The starting design is a 79-residue minibinder that lays its third and fourth helices against an FeS cluster biogenesis domain-containing protein from Bacillaceae. It covers a largely hydrophobic patch of helix, strand and loop, edged with aspartates.

Starting design: SLLGRFQQALANNESAETINSIKQEVQAEVRRMGDPRAVKSFVKQLRKFRRQNPLKSPDAIDLFRELLRSIVDRFAELN

Target: MQIQITVTETAMKQFENLEAKYPNHLRFLQYEMGGCGLPLDGVLRVKLIKSSIGYEEMQTNWKPLFINKASLAFVDDNITIDFFEGFQIKSSNQTYSHNIPLEVEE

Computed backbone of the complex, before any changes:
């Protein structure tokens, strides 16, 4: 299942800066459901991972990225990945993450 | 509709037993969905439902969490 992912220029630059340190890593999105009181208010995490095995490849306006299949259930069909002090991911309907750091799988 | 019945049960402060029965019916309906897009559309309906009907009791929150777990599992099976 494909969704439309728009990566802004600021997010592209941030990915490039971090990927220069980790040239064999892959861009990855993962939706983490909220805690005890917020079952539908989860966070969409941005990661650099070592392997694409078991994940879906998603096209973007820039370079492809990967997502775990379960996350697609909770992510709108059109999302924007931006960066200003941290990654921000949102749709017209909701914000999935605000000012989060990129996590790197070591 | 099942979400309409769930809304009515919450609005009427019905028993946890009644709410759990409605949750089980919703889970059964999700298990019968054969298209991952139908499951995703249902998640959108649940999000809208939650925004319109804030969950106030721990029992209602727990039941909603169990429902979401069933939905994620079904989506992964179909995808």
């Amino acid at each position: 299942m494909q969704i439309q992912i728009t990566v802004t220029e600021t997010a592209m630059k941030q990915f490039e800066n971090l990927e220069a340190k980790y040239p064999n890593h892959l861009r990855f999105l993962q939706y983490e459901m909220g805690g005890c009181g917020l079952p539908l208010d989860g966070v969409l995490r941005v990661k650099l991972i070592k392997s694409s095995i078991g994940y879906e490849e998603m096209q973007t306006n820039w370079k492809p990225l990967f997502i775990n299949k379960a996350s697609l259930a909770f992510v709108d069909d059109n999302i924007t990945i931006d960066f200003f002090e941290g990654f921000q991911i949102k749709s017209s309907n909701q914000t999935y993450s605000h000012n989060i750091p990129l996590e790197v799988e070591e | 509709s099942l979400l309409g019945r769930f809304q009515q049960a919450l609005a009427n402060n019905e028993s946890a037993e009644t709410i759990n029965s409605i949750k089980q019916e919703v889970q059964a309906e999700v298990r019968r969905m054969g298209d991952p897009r139908a499951v995703k559309s249902f998640v959108k309906q649940l999000r809208k439902f939650r925004r319109q009907n804030p969950l106030k009791s721990p029992d209602a929150i727990d039941l909603f969490r169990e429902l979401l777990r069933s939905i994620v599992d079904r989506f992964a099976e179909l995808n």

All the structures and outcomes here are computed predictions, and none has been checked by experiment. Each step alters the working design, the best variant so far, and every swap names a binder residue.

Q: What does I61L do, where Ile61 rests against target Gly37?

A: The modelled interface holds steady, and Ile61 stays. Leucine only grazes target Leu38, so this position seems to have little preference between the two similar side chains.

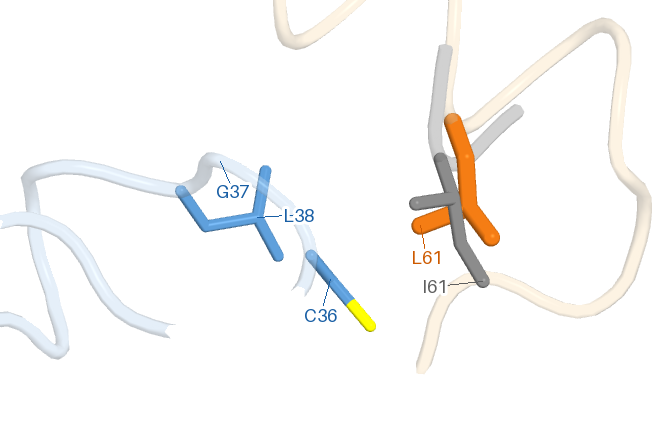
I61L beside target Gly37 and Leu38, with the old side chain gray, the new one orange and target residues blue. In every panel, a dashed line is a polar contact in that particular model; a bond that most other predictions lack is treated as absent in the text.

Q: How do K40E, R47E and N79F fare together? Lys40 hydrogen-bonds to the backbone of target Leu72 and Val75 and pairs with Asp77. Arg47 contacts target Leu40, Phe74 and Gln94, and Asn79 touches target Lys69.

A: The modelled interface deteriorates sharply. No reliable pose emerges, but putting two glutamates near an acidic surface is a plausible cause.

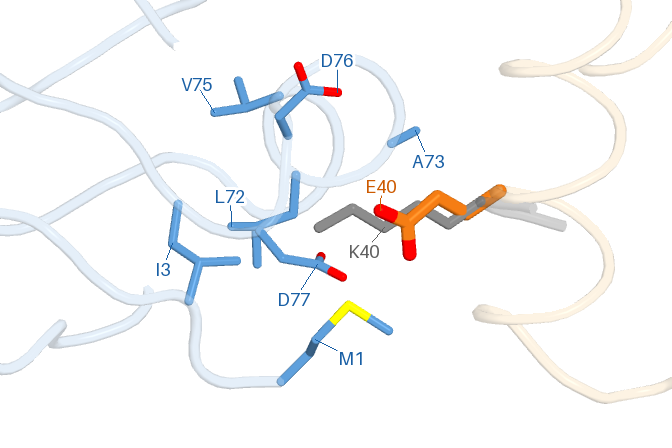
K40E, laid onto the earlier design's pose, near target Leu72, Val75 and Asp77.

Q: What about R47Q with F75M? Arg47 has the contacts just described, and Phe75 sits among target Met1, Lys69, Leu72 and Ala73.

A: The pair is expected to hurt. The binder's placement is uncertain, and losing the charge, the aromatic ring or both could be responsible.

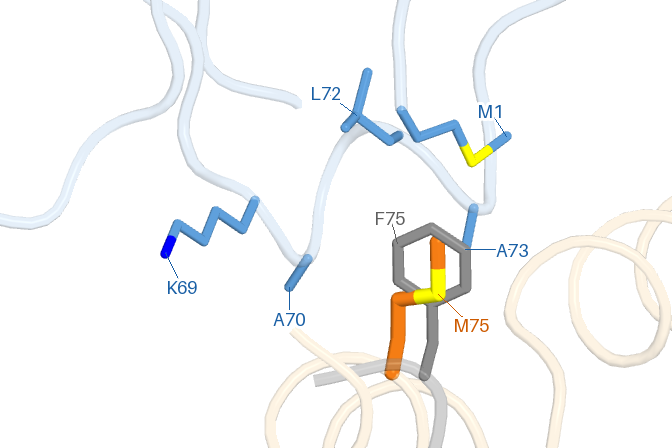
F75M near target Met1, Lys69, Leu72 and Ala73.

Q: What if F75Y, at that same spot, accompanies L68F? Leu68 lies against target Met33, Pro39 and Leu40.

A: The modelled interface deteriorates, with no dependable pose to inspect. Both swaps add bulk, so crowding is possible.

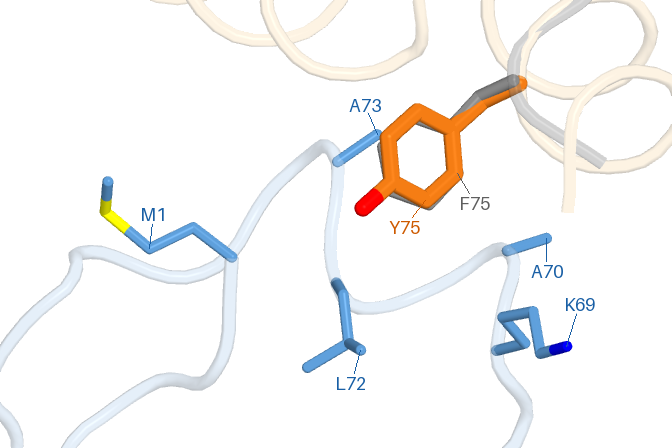
F75Y near target Met1, Lys69, Leu72 and Ala73.

Q: What comes of A76V and N79Q? Ala76, on the fourth helix, has no lasting contact, while the terminal Asn79 touches target Lys69.

A: The modelled interface improves greatly, and both swaps enter the working design. Val76 presses against helical Lys69 and Ala70 of the target, and Gln79 hydrogen-bonds to the backbone of target Met1. Each larger side chain may close a gap, though this step cannot divide the credit.

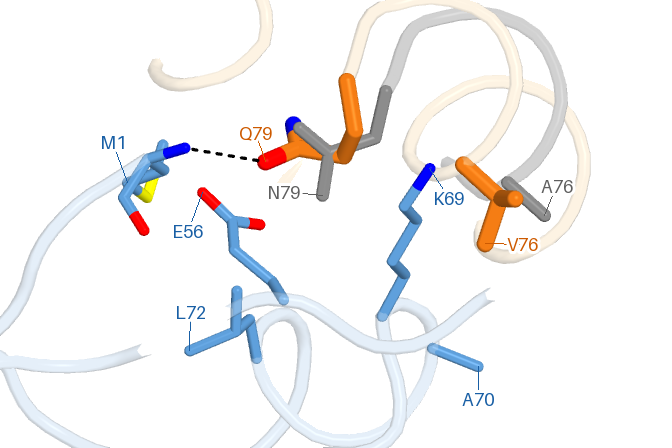
N79Q and A76V beside target Met1, Lys69 and Ala70.

Q: What follows from R37K, V76A and Q79R? Arg37 and Gln79 both contact target Met1, and Val76 meets target Lys69 and Ala70.

A: These swaps are expected to hurt badly, and no trustworthy pose results. Disturbing both newly adopted residues probably contributes, although Lys37 may too.

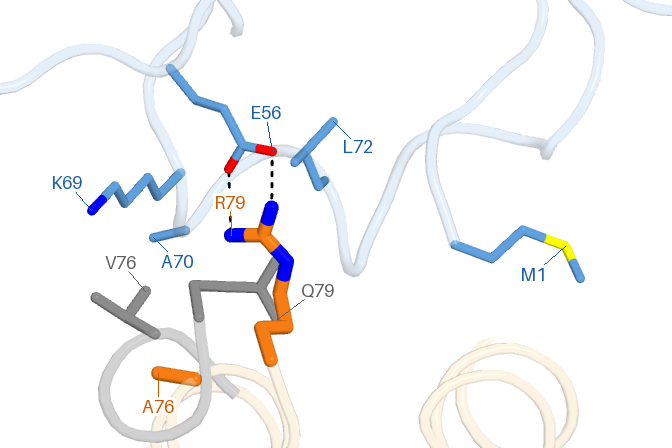
Q79R and V76A near target Met1, Glu56, Lys69 and Ala70.

Q: What does K40E do alone? Lys40, on the third helix, touches target Met1 and Ala73, bonds to the Leu72 and Val75 backbone, and forms a salt bridge with Asp77.

A: The modelled interface deteriorates severely. Glu40 only skims the site, and the binder's Pro36, Arg37 and Lys44 lose contacts too. Glutamate cannot donate hydrogen bonds to backbone carbonyls and probably repels target Asp77.

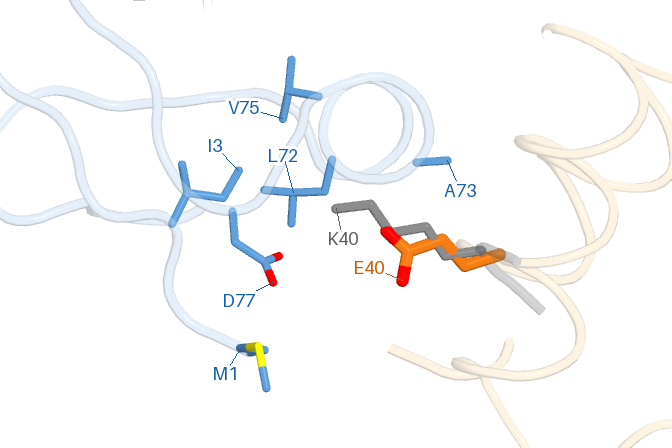
K40E beside target Leu72, Ala73, Val75 and Asp77.

Q: How does R47F compare? Arg47 now hydrogen-bonds to target Tyr31 and to the backbone of Phe74, which it also leans against.

A: The prediction is essentially unchanged, and Arg47 remains. Phe47 nestles against target Met33 and Phe74, suggesting that hydrophobic contact can offset the lost hydrogen bonds.

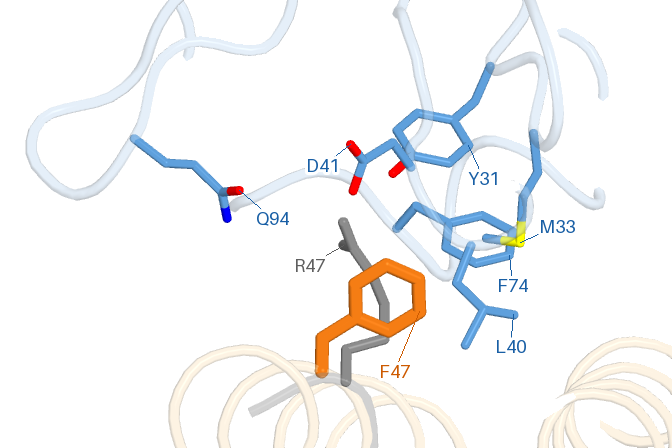
R47F among target Tyr31, Met33, Asp41 and Phe74.

Q: What happens with R50A, where Arg50 only brushes target Leu40?

A: The swap is expected to help and joins the working design. Alanine makes equally little contact, but the binder's Leu55 and Ile61 now reach target Leu40, and Arg47 settles against target Tyr31 while losing its Phe74 backbone bond. Removing a long side chain may let its neighbours fit more closely.

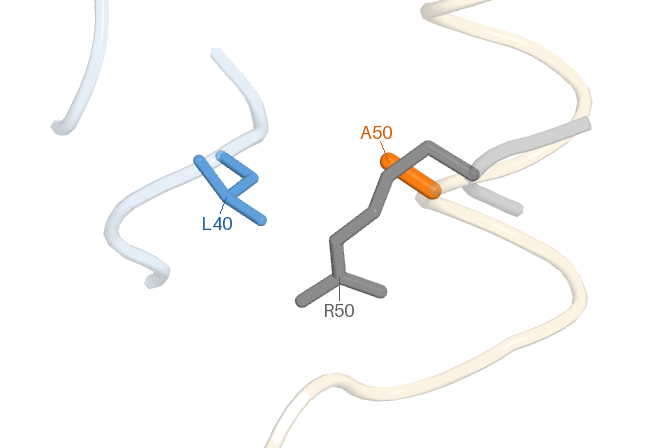
R50A beside target Leu40.

Q: What does L68F do by itself, with Leu68 resting on target Met33 and Phe74?

A: The modelled interface deteriorates. The ring reaches the same partners, while Arg47 loses its packing against target Tyr31. The extra bulk may disturb the nearby fit.

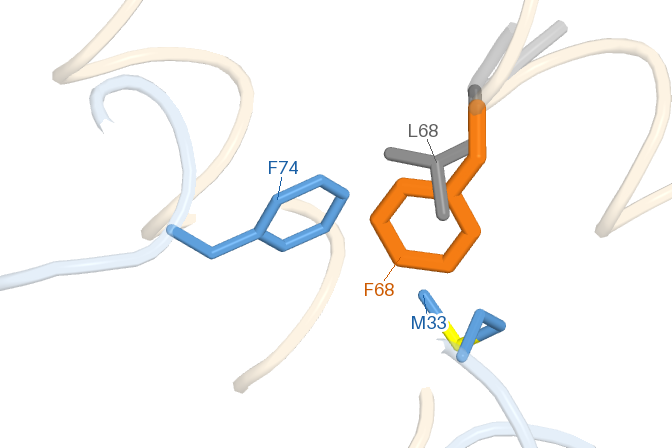
L68F beside target Met33 and Phe74.

Q: How about R65Q, L68K and V76S? Arg65 lies along target Pro39 and Leu40, bonding to the proline's backbone. Leu68 covers target Met33 and Phe74, and Val76 covers target Lys69 and Ala70.

A: Together they are expected to hurt considerably. Gln65 loses steady contact, Ser76 hardly reaches target Ala70, and Lys68 brings a charge against target Met33 and Leu40. Any of these could contribute.

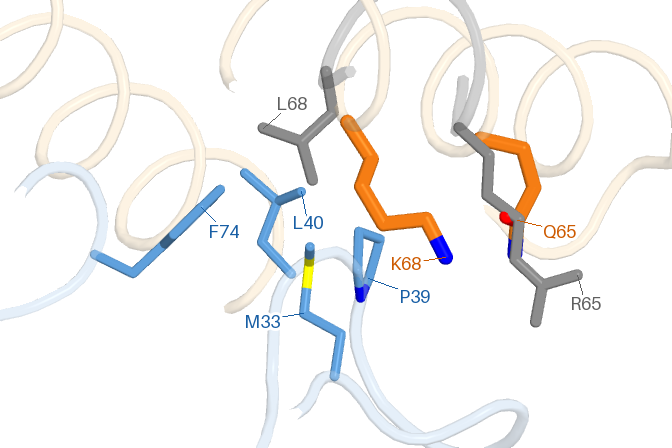
L68K and R65Q near target Met33, Pro39, Leu40 and Phe74.

Q: What is the effect of Q79R alone, given Gln79's hydrogen bond to the backbone of target Met1?

A: It is expected to hurt. Arg79 pairs with target Glu56 and touches Leu72, but the backbone bond disappears, as does a salt bridge from Arg37 to target Asp77. The new contacts apparently fail to repay those losses.

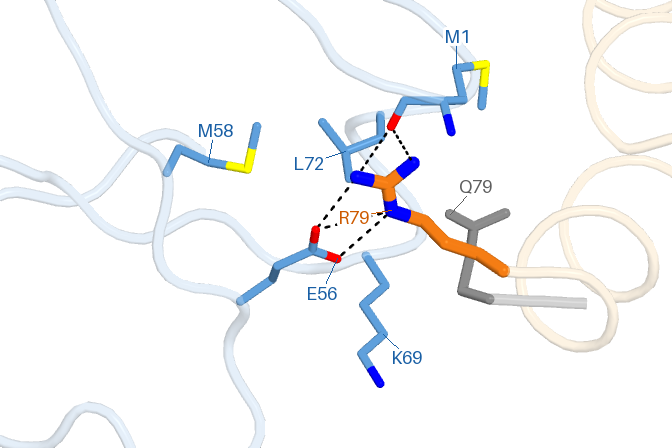
Q79R near target Met1, Glu56 and Leu72.

Q: What do K40Y and R47H bring? Lys40 holds its backbone bonds and its bridge to target Asp77, while Arg47 bonds to target Tyr31 and Gln94 and pairs with Asp41.

A: With these two, the modelled interface deteriorates. Tyr40 keeps the bond to target Val75 but not Leu72, and His47 hydrogen-bonds to target Tyr31 and Asp41. Both salt bridges vanish. Since position 47 tolerates uncharged phenylalanine in an earlier step, losing Lys40 may matter more.

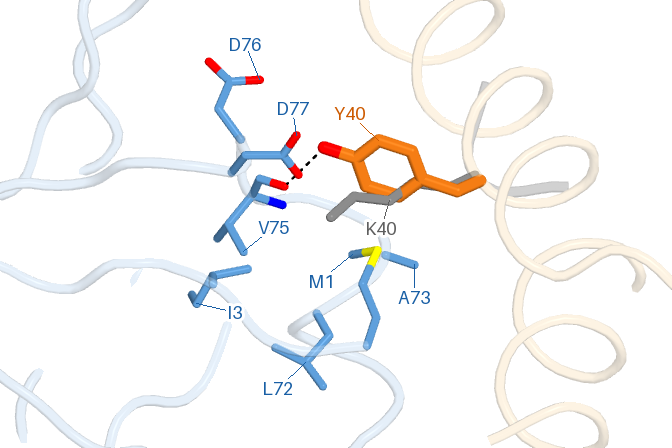
K40Y among target Met1, Leu72, Val75 and Asp77.

Q: Where do P36A, P54E and L63E lead? Pro36 touches target Met1, while Pro54, in a loop, and Leu63, on the fourth helix, have no consistent target contact.

A: The modelled interface improves, and the working design takes all three. Ala36 scarcely meets target Met1, and neither glutamate engages the target. The binder's Leu46, Arg47 and Leu68 gain contacts with target Leu40, while bonds to target Gln94 lapse. The benefit looks indirect, as the swapped residues' own contacts do not explain it.

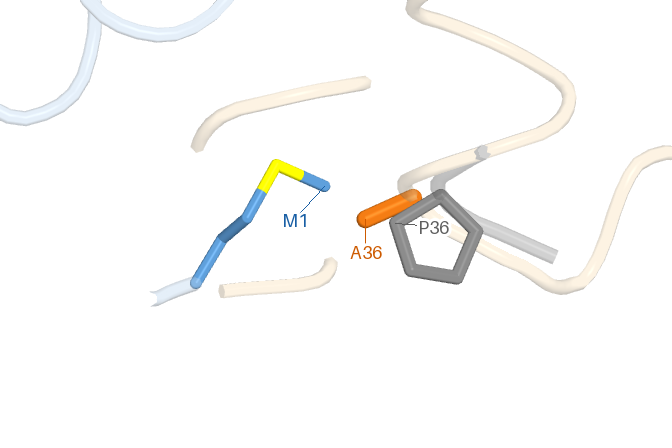
P36A beside target Met1.

Q: What does V76A do alone, where Val76 meets target Lys69 and Ala70?

A: Trimming the valine is expected to hurt. Alanine reaches both partners but presumably fills the space less well, and the binder's Leu46, Arg47 and Ala50 each lose a contact with target Leu40.

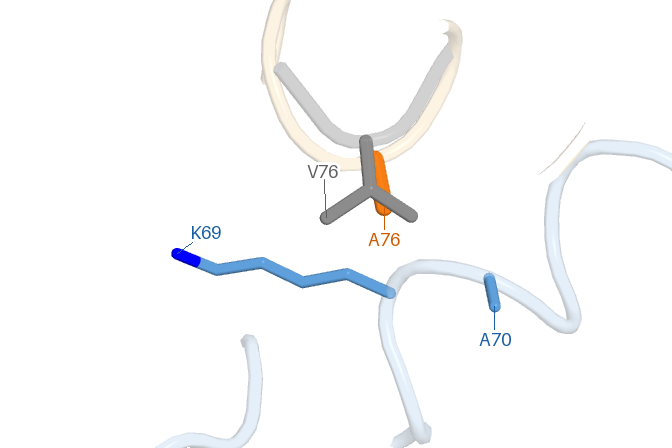
V76A beside target Lys69 and Ala70.

Q: What results from R47E, R51N and L68K? Both arginines pair with target Asp41. Arg47 also contacts target Tyr31, Leu40 and Phe74, Arg51 touches target Leu38, and Leu68 lies on target Met33, Leu40 and Phe74.

A: The modelled interface deteriorates steeply. Glu47 puts a like charge beside target Asp41, and Asn51 offers that aspartate only a hydrogen bond. Lys68 bonds to the backbone of target Leu40 but has hydrophobic neighbours. Repulsion and a poorly solvated charge are likely causes, though neither is isolated.

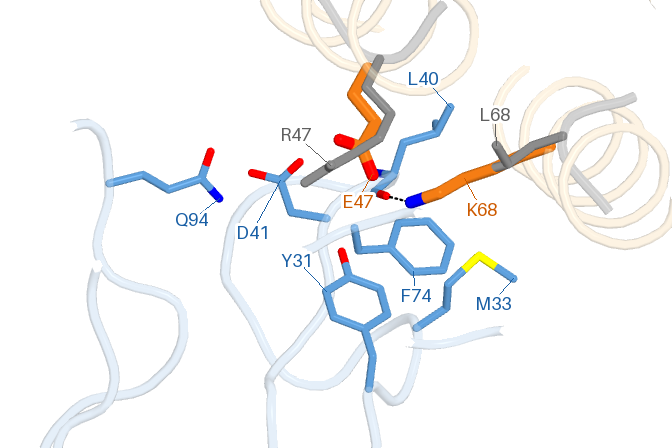
R47E and L68K near target Met33, Leu40, Asp41 and Phe74.

The best design overall carries P36A, R50A, P54E, L63E, A76V and N79Q. Its interface is confidently modelled and greatly improved over the start.

Final design: SLLGRFQQALANNESAETINSIKQEVQAEVRRMGDARAVKSFVKQLRKFARQNELKSPDAIDEFRELLRSIVDRFVELQ

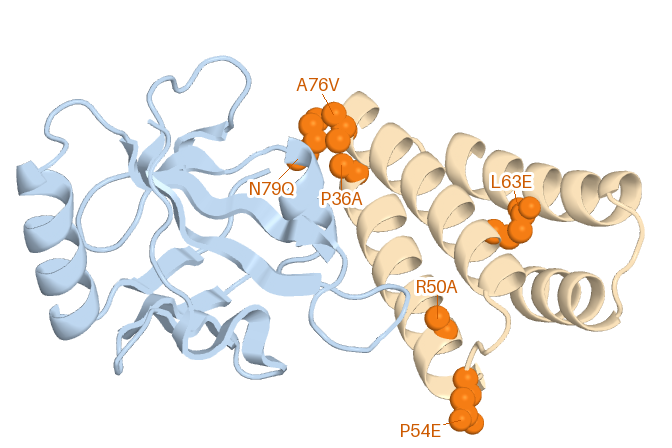
The final complex, with the target pale blue, the binder pale orange and side chains that differ from the start as orange spheres.

The predictions favor a binder with a hydrophobic centre and positive charges facing the target's aspartates. On the third helix, the clearest preference is for Lys40, which serves both the target's backbone and its Asp77. Arg37, Lys44, Arg47 and Arg51 add salt bridges, although phenylalanine appears tolerable at 47. Position 50 does better with alanine than arginine.

On the fourth helix, Phe64, Leu68, Val72 and Phe75 cover the patch that includes target Met33, Leu40, Ala73 and Phe74, while Arg65 holds the target's Pro39 loop. Single swaps favor leucine over phenylalanine at 68, valine over alanine at 76, and glutamine over arginine at 79. The predictions argue most strongly against glutamate at binder position 40. Glutamate at 47 and lysine at 68 also look best avoided, though that evidence comes only from combined swaps.